Antibody design against a YdhG-like protein

The binder covers a patch of strands, loops and helix edge on a YdhG-like domain-containing protein from Mycoplasmatota. This surface mixes aromatic side chains with charged ones.

Target sequence: MNDVDLFLTELTPEAAARLSAILAHMRANHPELRDGLYYGMPAWRIGKYDFIAFSFHAAHYTLHTLDFDFLETIRARHPKAKFGKGSYRIKYQDEPASAELPMILDDLVRRMPLR

Starting antibody Fv: VH: QVQLPESGPRLVKPSETLSLTCSVSGEPINYVQNTWTWIRQHPGKGLEWIGNIKILEDTYYSPSLKTRLTISIDTSKNQFYLRLNSATAADTAVYYCARLKIDYYARKTPRGDMGVWGQGTTVTVSS VL: DIVMTQSPLSLPVTPGEPASISCRSSQSLLDDDGYTYLDWYLQKPGQSPQLLIYLVSNRDSGVPDRFSGSGSGTYFTLKISRVEAEDVGVYYCMQRVEEIITFGQGTKVEIK

The predicted pose of the binder on its target:
Amino acid sequence: MNDVDLFLTELTPEAAARLSAILAHMRANHPELRDGLYYGMPAWRIGKYDFIAFSFHAAHYTLHTLDFDFLETIRARHPKAKFGKGSYRIKYQDEPASAELPMILDDLVRRMPLR
Amino acid sequence: QVQLPESGPRLVKPSETLSLTCSVSGEPINYVQNTWTWIRQHPGKGLEWIGNIKILEDTYYSPSLKTRLTISIDTSKNQFYLRLNSATAADTAVYYCARLKIDYYARKTPRGDMGVWGQGTTVTVSS
Amino acid sequence: DIVMTQSPLSLPVTPGEPASISCRSSQSLLDDDGYTYLDWYLQKPGQSPQLLIYLVSNRDSGVPDRFSGSGSGTYFTLKISRVEAEDVGVYYCMQRVEEIITFGQGTKVEIK
């Protein structure tokens, strides 16, 4: 129906399962943030610099944020995971990392300037 | 179809900033899958990676240059930039912009549609 | 950083004969998606580098079938079955497994 729902139909089953879980969590727990596409990625944003976005790849999906300090807290818990300056890779096969994601999302939303 | 012309001053004085522009045509620069790259080649030497930028200022720099190096992107102009501060004669080289890596979308098989280079621009650092 | 080491660094060849260039990486170039991210580039004199082989063994469009790539893990080979005069230049292996890209030192192929 919306752009992210259409995006979901184009993903592989594994990627679609991860995005579906993220959507369900965000819509249930953070309804004040509307999901949409930002640079072709499913995203929740307040402005140009305050967003949470996901990209989906063959073997992993990636969390994107400009909250660099918060990403460092994830790096401390996942020292073997792959990080960019504003990105955190989650392998599809890493079930514990995916299971942690709802808590990460809640923390990221709490750090946004409007809640 | 993707073209990556480099531009900027060909002569830079020592201690000044070396600044180059890569103008991307044939594809939007802001696709998250694309990695945009600066490479240089000293006279008679091999290829030296300088750094990468992905969208949203996701940058990676060569350790030997990172204290002097800034790579940035302007999505409205479809351009990315190289700034190398405190230039010395050792920075004299041909500078290339390139796209050497694409992170393929979940359903896509990796293919050979990366590997695009600019024509290169010679920068001389001399008084 | 993944270090890429090429051998030989200089390769004088006679036209019509085979040539072989090796590339060794300091760690595996196999990614979690099952692909090995090792490419070969040729820089002809006075030109920008051009892609020859991607993902170990796939020839780029328009690359003659006398060029072939092979290898796995940390050891890779580019072969030219019958060298032609137009094949002179510097050959580079390159890895793109991680966000940092690295090149081999280059192998200069020249007619002797």

All structures and binding outcomes here are computed, not measured. H: and L: mark the binder's heavy and light chains, and unprefixed residues are the target's. Numbering is sequential along each chain. Each round is compared with the reference, the best design so far, which begins as the starting antibody.

1. Do the replacements H:Leu56 to Ser and L:Asp32 to Thr compromise binding relative to the reference? Yes, predicted binding falls. In CDR-H2, H:Leu56 rests against Tyr39 and Phe51, while L:Asp32 in CDR-L1 forms a salt bridge with Lys91. The variant cannot be placed reliably. Losing either the hydrophobic contact or the charge pair could be responsible.

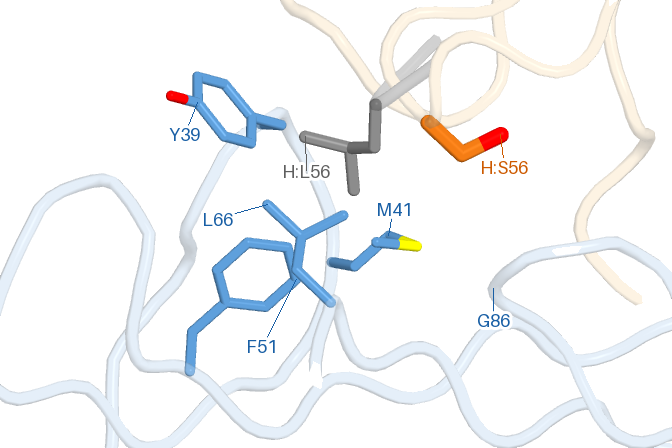
H:Leu56 to Ser near Tyr39 and Phe51, with the old side chain gray, the new one orange and target residues blue. These views use one predicted model apiece and draw its polar contacts as dashes; the text goes by what most predictions agree on, which may be fewer bonds.

2. Should you prioritize L:Asp31 to Asn when choosing binders to make? There is no particular reason to, as predicted binding is about the same. The neutral amide gives up a salt bridge with Lys82. H:Asp58 also loses its contacts with Gly84, Lys85 and Ser87, while H:Ala106 gains a backbone hydrogen bond with Thr12, perhaps in compensation. The reference stays.

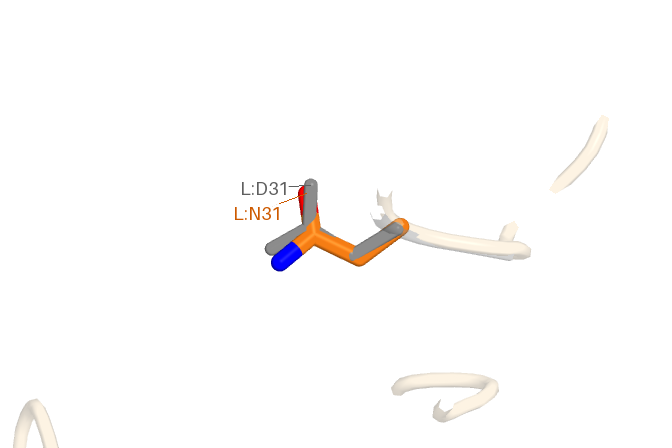
L:Asp31 to Asn, with the old binder laid onto the new pose and no target residue close enough to draw.

3. Would H:Asp103 to Glu with H:Tyr105 to Arg be expected to raise or lower binding? Lower it, most likely. In the reference's CDR-H3, H:Asp103 only grazes His57 and Arg89, and H:Tyr105 lies against Phe7. The variant has no dependable pose. Added positive charge may suit this partly basic surface poorly, but neither replacement is tested alone.

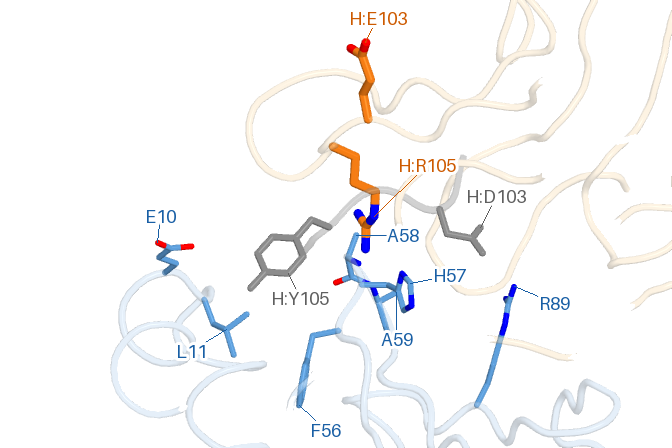
H:Asp103 to Glu and H:Tyr105 to Arg, laid onto the earlier pose near Phe56, His57 and Arg89.

4. Would H:Thr59 to Val disrupt binding? Yes, it is predicted to. This CDR-H2 threonine only brushes Lys85, yet exchanging its hydroxyl for a methyl leaves the pose uncertain. So faint a contact does not explain the loss, though the hydroxyl may help shape the loop.

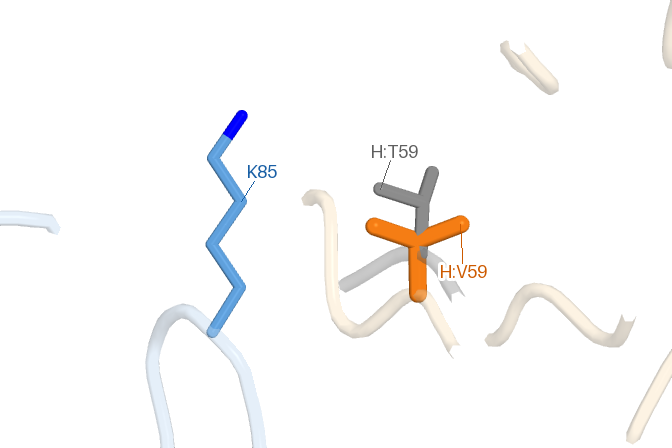
H:Thr59 to Val beside Lys85.

5. Does binding get worse or better with L:Asp32 to Thr alone? Worse, the prediction says. Threonine cannot reproduce the salt bridge with Lys91, and no reliable pose emerges, which suggests that the charge helps anchor this design. This replacement could account for round 1, leaving the effect of H:Ser56 unresolved.

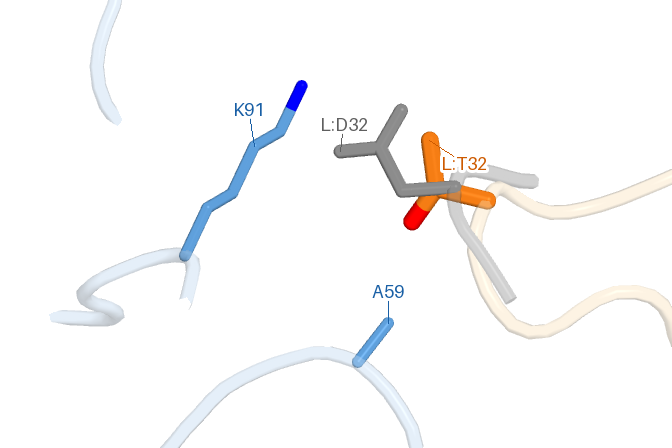
L:Asp32 to Thr near Ala59 and Lys91.

6. Does H:Tyr104 to Pro compromise binding? No, it is a predicted improvement and becomes the reference. The tyrosine only skims Phe56, His57 and Ala58, whereas proline nestles against Ala58 and forms a backbone hydrogen bond with it. H:Ala106 gains a hydrogen bond to Thr12, and H:Lys108 to Thr9 and Glu10, although H:Asp58 loses its bond to Ser87 and L:Asp32 its packing on Lys91. Proline's rigid ring probably holds CDR-H3 in a shape that fits.

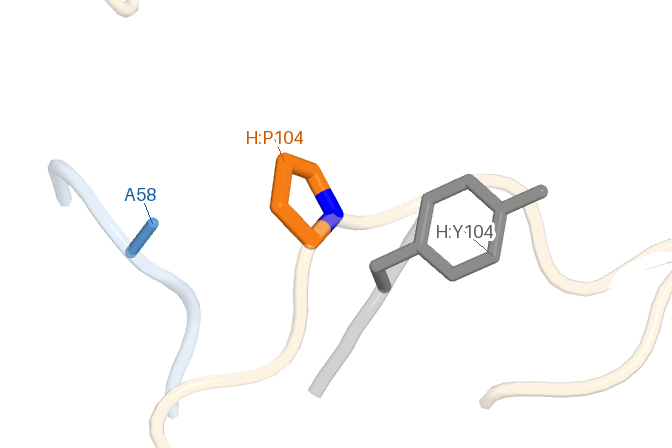
H:Tyr104 to Pro beside Ala58.

7. Should you prioritize H:Arg107 to Leu? Yes, predicted binding rises, and the leucine is carried forward. In the reference, this CDR-H3 arginine forms a salt bridge with Glu10, and leucine packs against the same residue instead. An exposed charge pair may be worth little once the cost of shedding water and fixing a flexible side chain is paid.

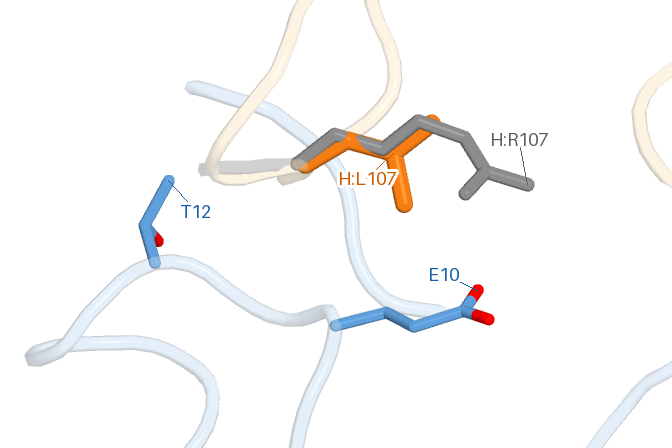
H:Arg107 to Leu near Glu10 and Thr12.

8. Would H:Glu57 to Thr with L:Asp33 to Asn be expected to raise or lower binding? Lower it, so the reference stays. H:Glu57 hydrogen-bonds to Ser87, but the shorter threonine makes no lasting contact. L:Asp33 just grazes Ala59, and asparagine does little more, brushing His60 too. The lost hydrogen bond is a plausible cause, though the pair is not separated.

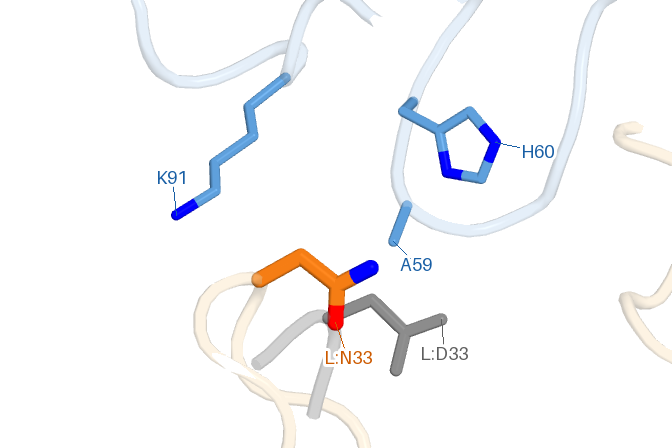
L:Asp33 to Asn near Ala59, His60 and Lys91.

9. Would H:Asp103 to Phe disrupt binding? No, predicted binding looks undisturbed. Aspartate lies against His57, and the larger ring extends this contact to His60 and Arg89. Aromatic rings can stack with histidine and arginine, but the wider contact brings no clear gain, and the reference stays.

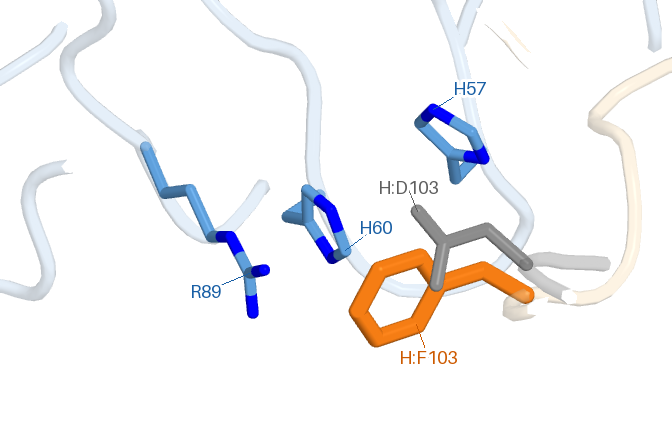
H:Asp103 to Phe among His57, His60 and Arg89.

10. Does binding get worse or better with H:Asp103 to Phe, H:Tyr105 to Glu and L:Gly34 to Glu together? Better, by prediction, and all are carried forward. The phenylalanine sits as in round 9. H:Glu105 gives up the tyrosine's packing on Phe7, Phe56 and His57 and only skims His57 and Ala58, while L:Glu34 brushes Gln93, where glycine made no contact. H:Gln33 gains hydrogen bonds with Phe56 and His57 and H:Val32 meets Ser55, as H:Ala106 loses its bond to Phe56. Since phenylalanine alone is neutral, the gain seems to need at least one glutamate, perhaps to complement the basic surface.

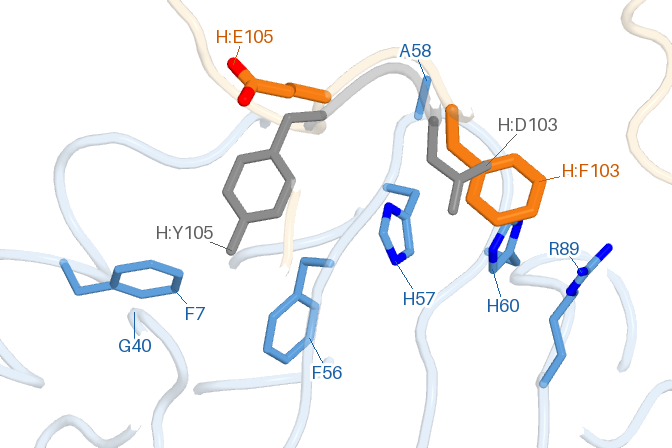
H:Asp103 to Phe and H:Tyr105 to Glu near Phe7, His57, His60 and Arg89.

11. Do H:Pro104 to Thr and H:Ala106 to Gln compromise binding? Yes, predicted binding falls sharply. In the reference, proline holds Ala58, and alanine fits against Phe56 and His57 while its backbone bonds to Thr12. The variant finds no trustworthy pose. A looser loop, a bulkier side chain or both could be responsible.

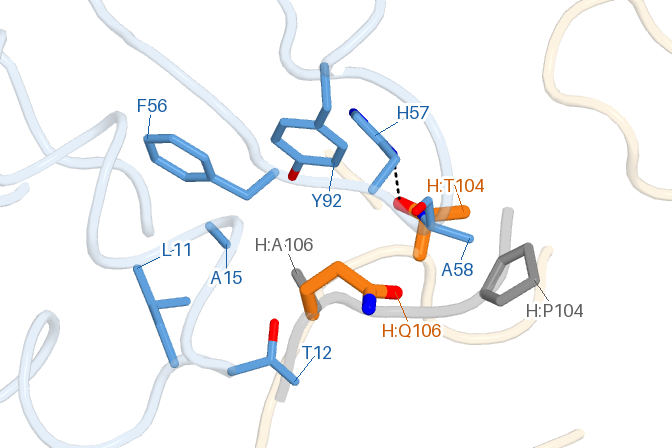
H:Pro104 to Thr and H:Ala106 to Gln near Thr12, Phe56, His57 and Ala58.

12. Should you prioritize H:Thr35 to Val with L:Ile100 to Pro? Yes, predicted binding rises, and this becomes the reference. Neither position, in CDR-H1 and CDR-L3 respectively, steadily touches the target before or after, so the effect is probably indirect. H:Glu57 gains hydrogen bonds to Lys85 and Ser87, and H:Gln33 packs on His57. Meanwhile H:Gln33 loses its bond to Phe56, H:Val32 leaves Ser55 and L:Asp33 leaves Ala59. Neither replacement can be credited alone.

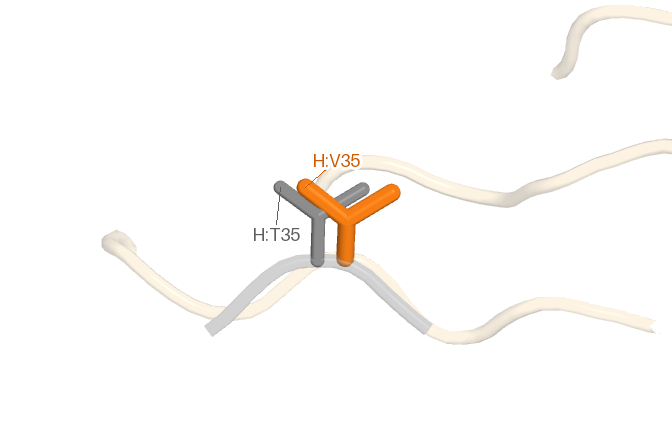
H:Thr35 to Val, with no target residue close enough to draw.

13. Would H:Ala106 to Met be expected to raise or lower binding? Lower it, by a large margin. Methionine keeps alanine's contacts with Thr12, Phe56 and His57 and reaches Ala58 as well. However, H:Pro104 loses its hold on Ala58, and L:Tyr35 comes off Ala59. The longer side chain appears to crowd out its neighbours.

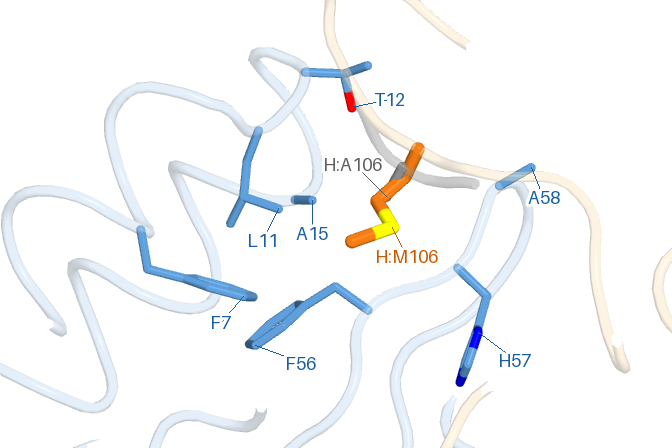
H:Ala106 to Met near Thr12, Phe56, His57 and Ala58.

14. Would H:Gln33 to Glu with L:Tyr35 to Asp disrupt binding? No, predicted binding is about level, and the reference stays. Glutamate packs on His57 as the similarly shaped glutamine does, while aspartate abandons the tyrosine's contacts with Ala58 and Ala59. Either those contacts matter little or the added negative charge offsets their loss.

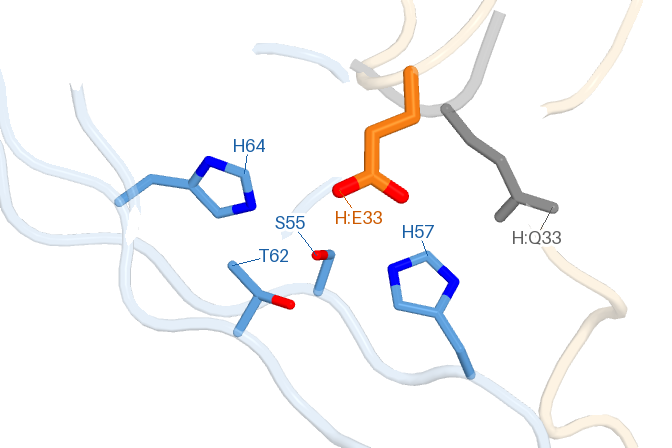
H:Gln33 to Glu near Ser55, His57 and His64.

15. Does binding get worse or better with H:Ala106 to Arg and L:Tyr35 to Gly? Far worse, according to the prediction. Arginine keeps alanine's contacts and adds a salt bridge with Glu14, hydrogen bonds to Thr12 and Ala58, and packing on Ala58 and Tyr92. L:Asp33 and L:Glu34 also engage Lys91 and His60, respectively. Yet glycine loses the tyrosine's contacts, H:Pro104 stops packing on Ala58, and L:Asp32 loses its backbone bond to Lys91. Crowding at H:106 would fit rounds 11 and 13, though the glycine may contribute.

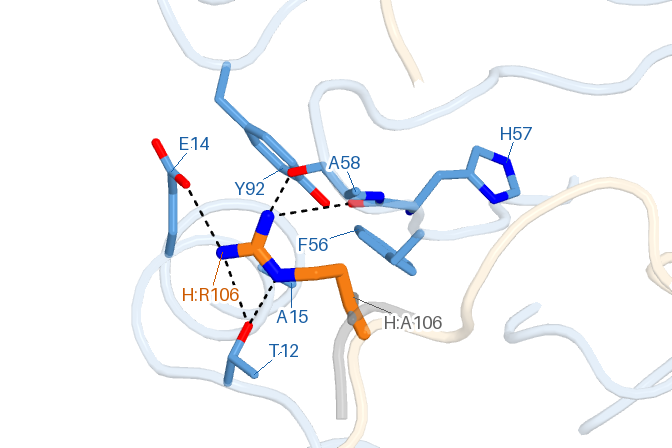
H:Ala106 to Arg near Thr12, Glu14, Ala58 and Tyr92.

The best design overall comes from round 12. It carries H:Val35, H:Phe103, H:Pro104, H:Glu105, H:Leu107, L:Glu34 and L:Pro100. Its interface is confidently modelled, and its predicted binding is far better than the starting antibody's.

Final sequence: VH: QVQLPESGPRLVKPSETLSLTCSVSGEPINYVQNVWTWIRQHPGKGLEWIGNIKILEDTYYSPSLKTRLTISIDTSKNQFYLRLNSATAADTAVYYCARLKIFPEALKTPRGDMGVWGQGTTVTVSS VL: DIVMTQSPLSLPVTPGEPASISCRSSQSLLDDDEYTYLDWYLQKPGQSPQLLIYLVSNRDSGVPDRFSGSGSGTYFTLKISRVEAEDVGVYYCMQRVEEPITFGQGTKVEIK

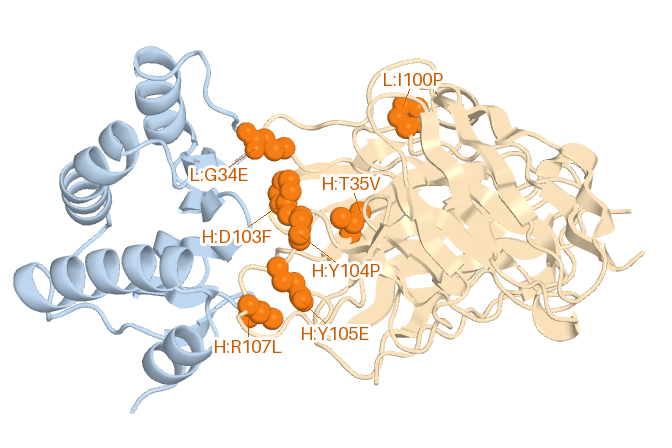
The whole final complex, with the target pale blue, the binder pale orange and side chains that differ from the start as orange spheres.

The predictions favor a CDR-H3 that fits closely along Thr9 to Thr12 and Phe56 to Ala58. That means rigid proline at H:104, small alanine at H:106 and nonpolar leucine at H:107, with H:Lys108 bonding to the target's backbone. Phenylalanine at H:103 suits His57, His60 and Arg89, but helps only in combination with the added glutamates.

Around this core, the favored design keeps hydrophobic H:Ile55 and H:Leu56 against Tyr39, H:Glu57 within reach of Lys85 and Ser87, and an acidic CDR-L1 facing Lys82, Arg89 and Lys91. The predictions argue against threonine at L:32, valine at H:59 and, above all, long side chains at H:106, even when they add contacts.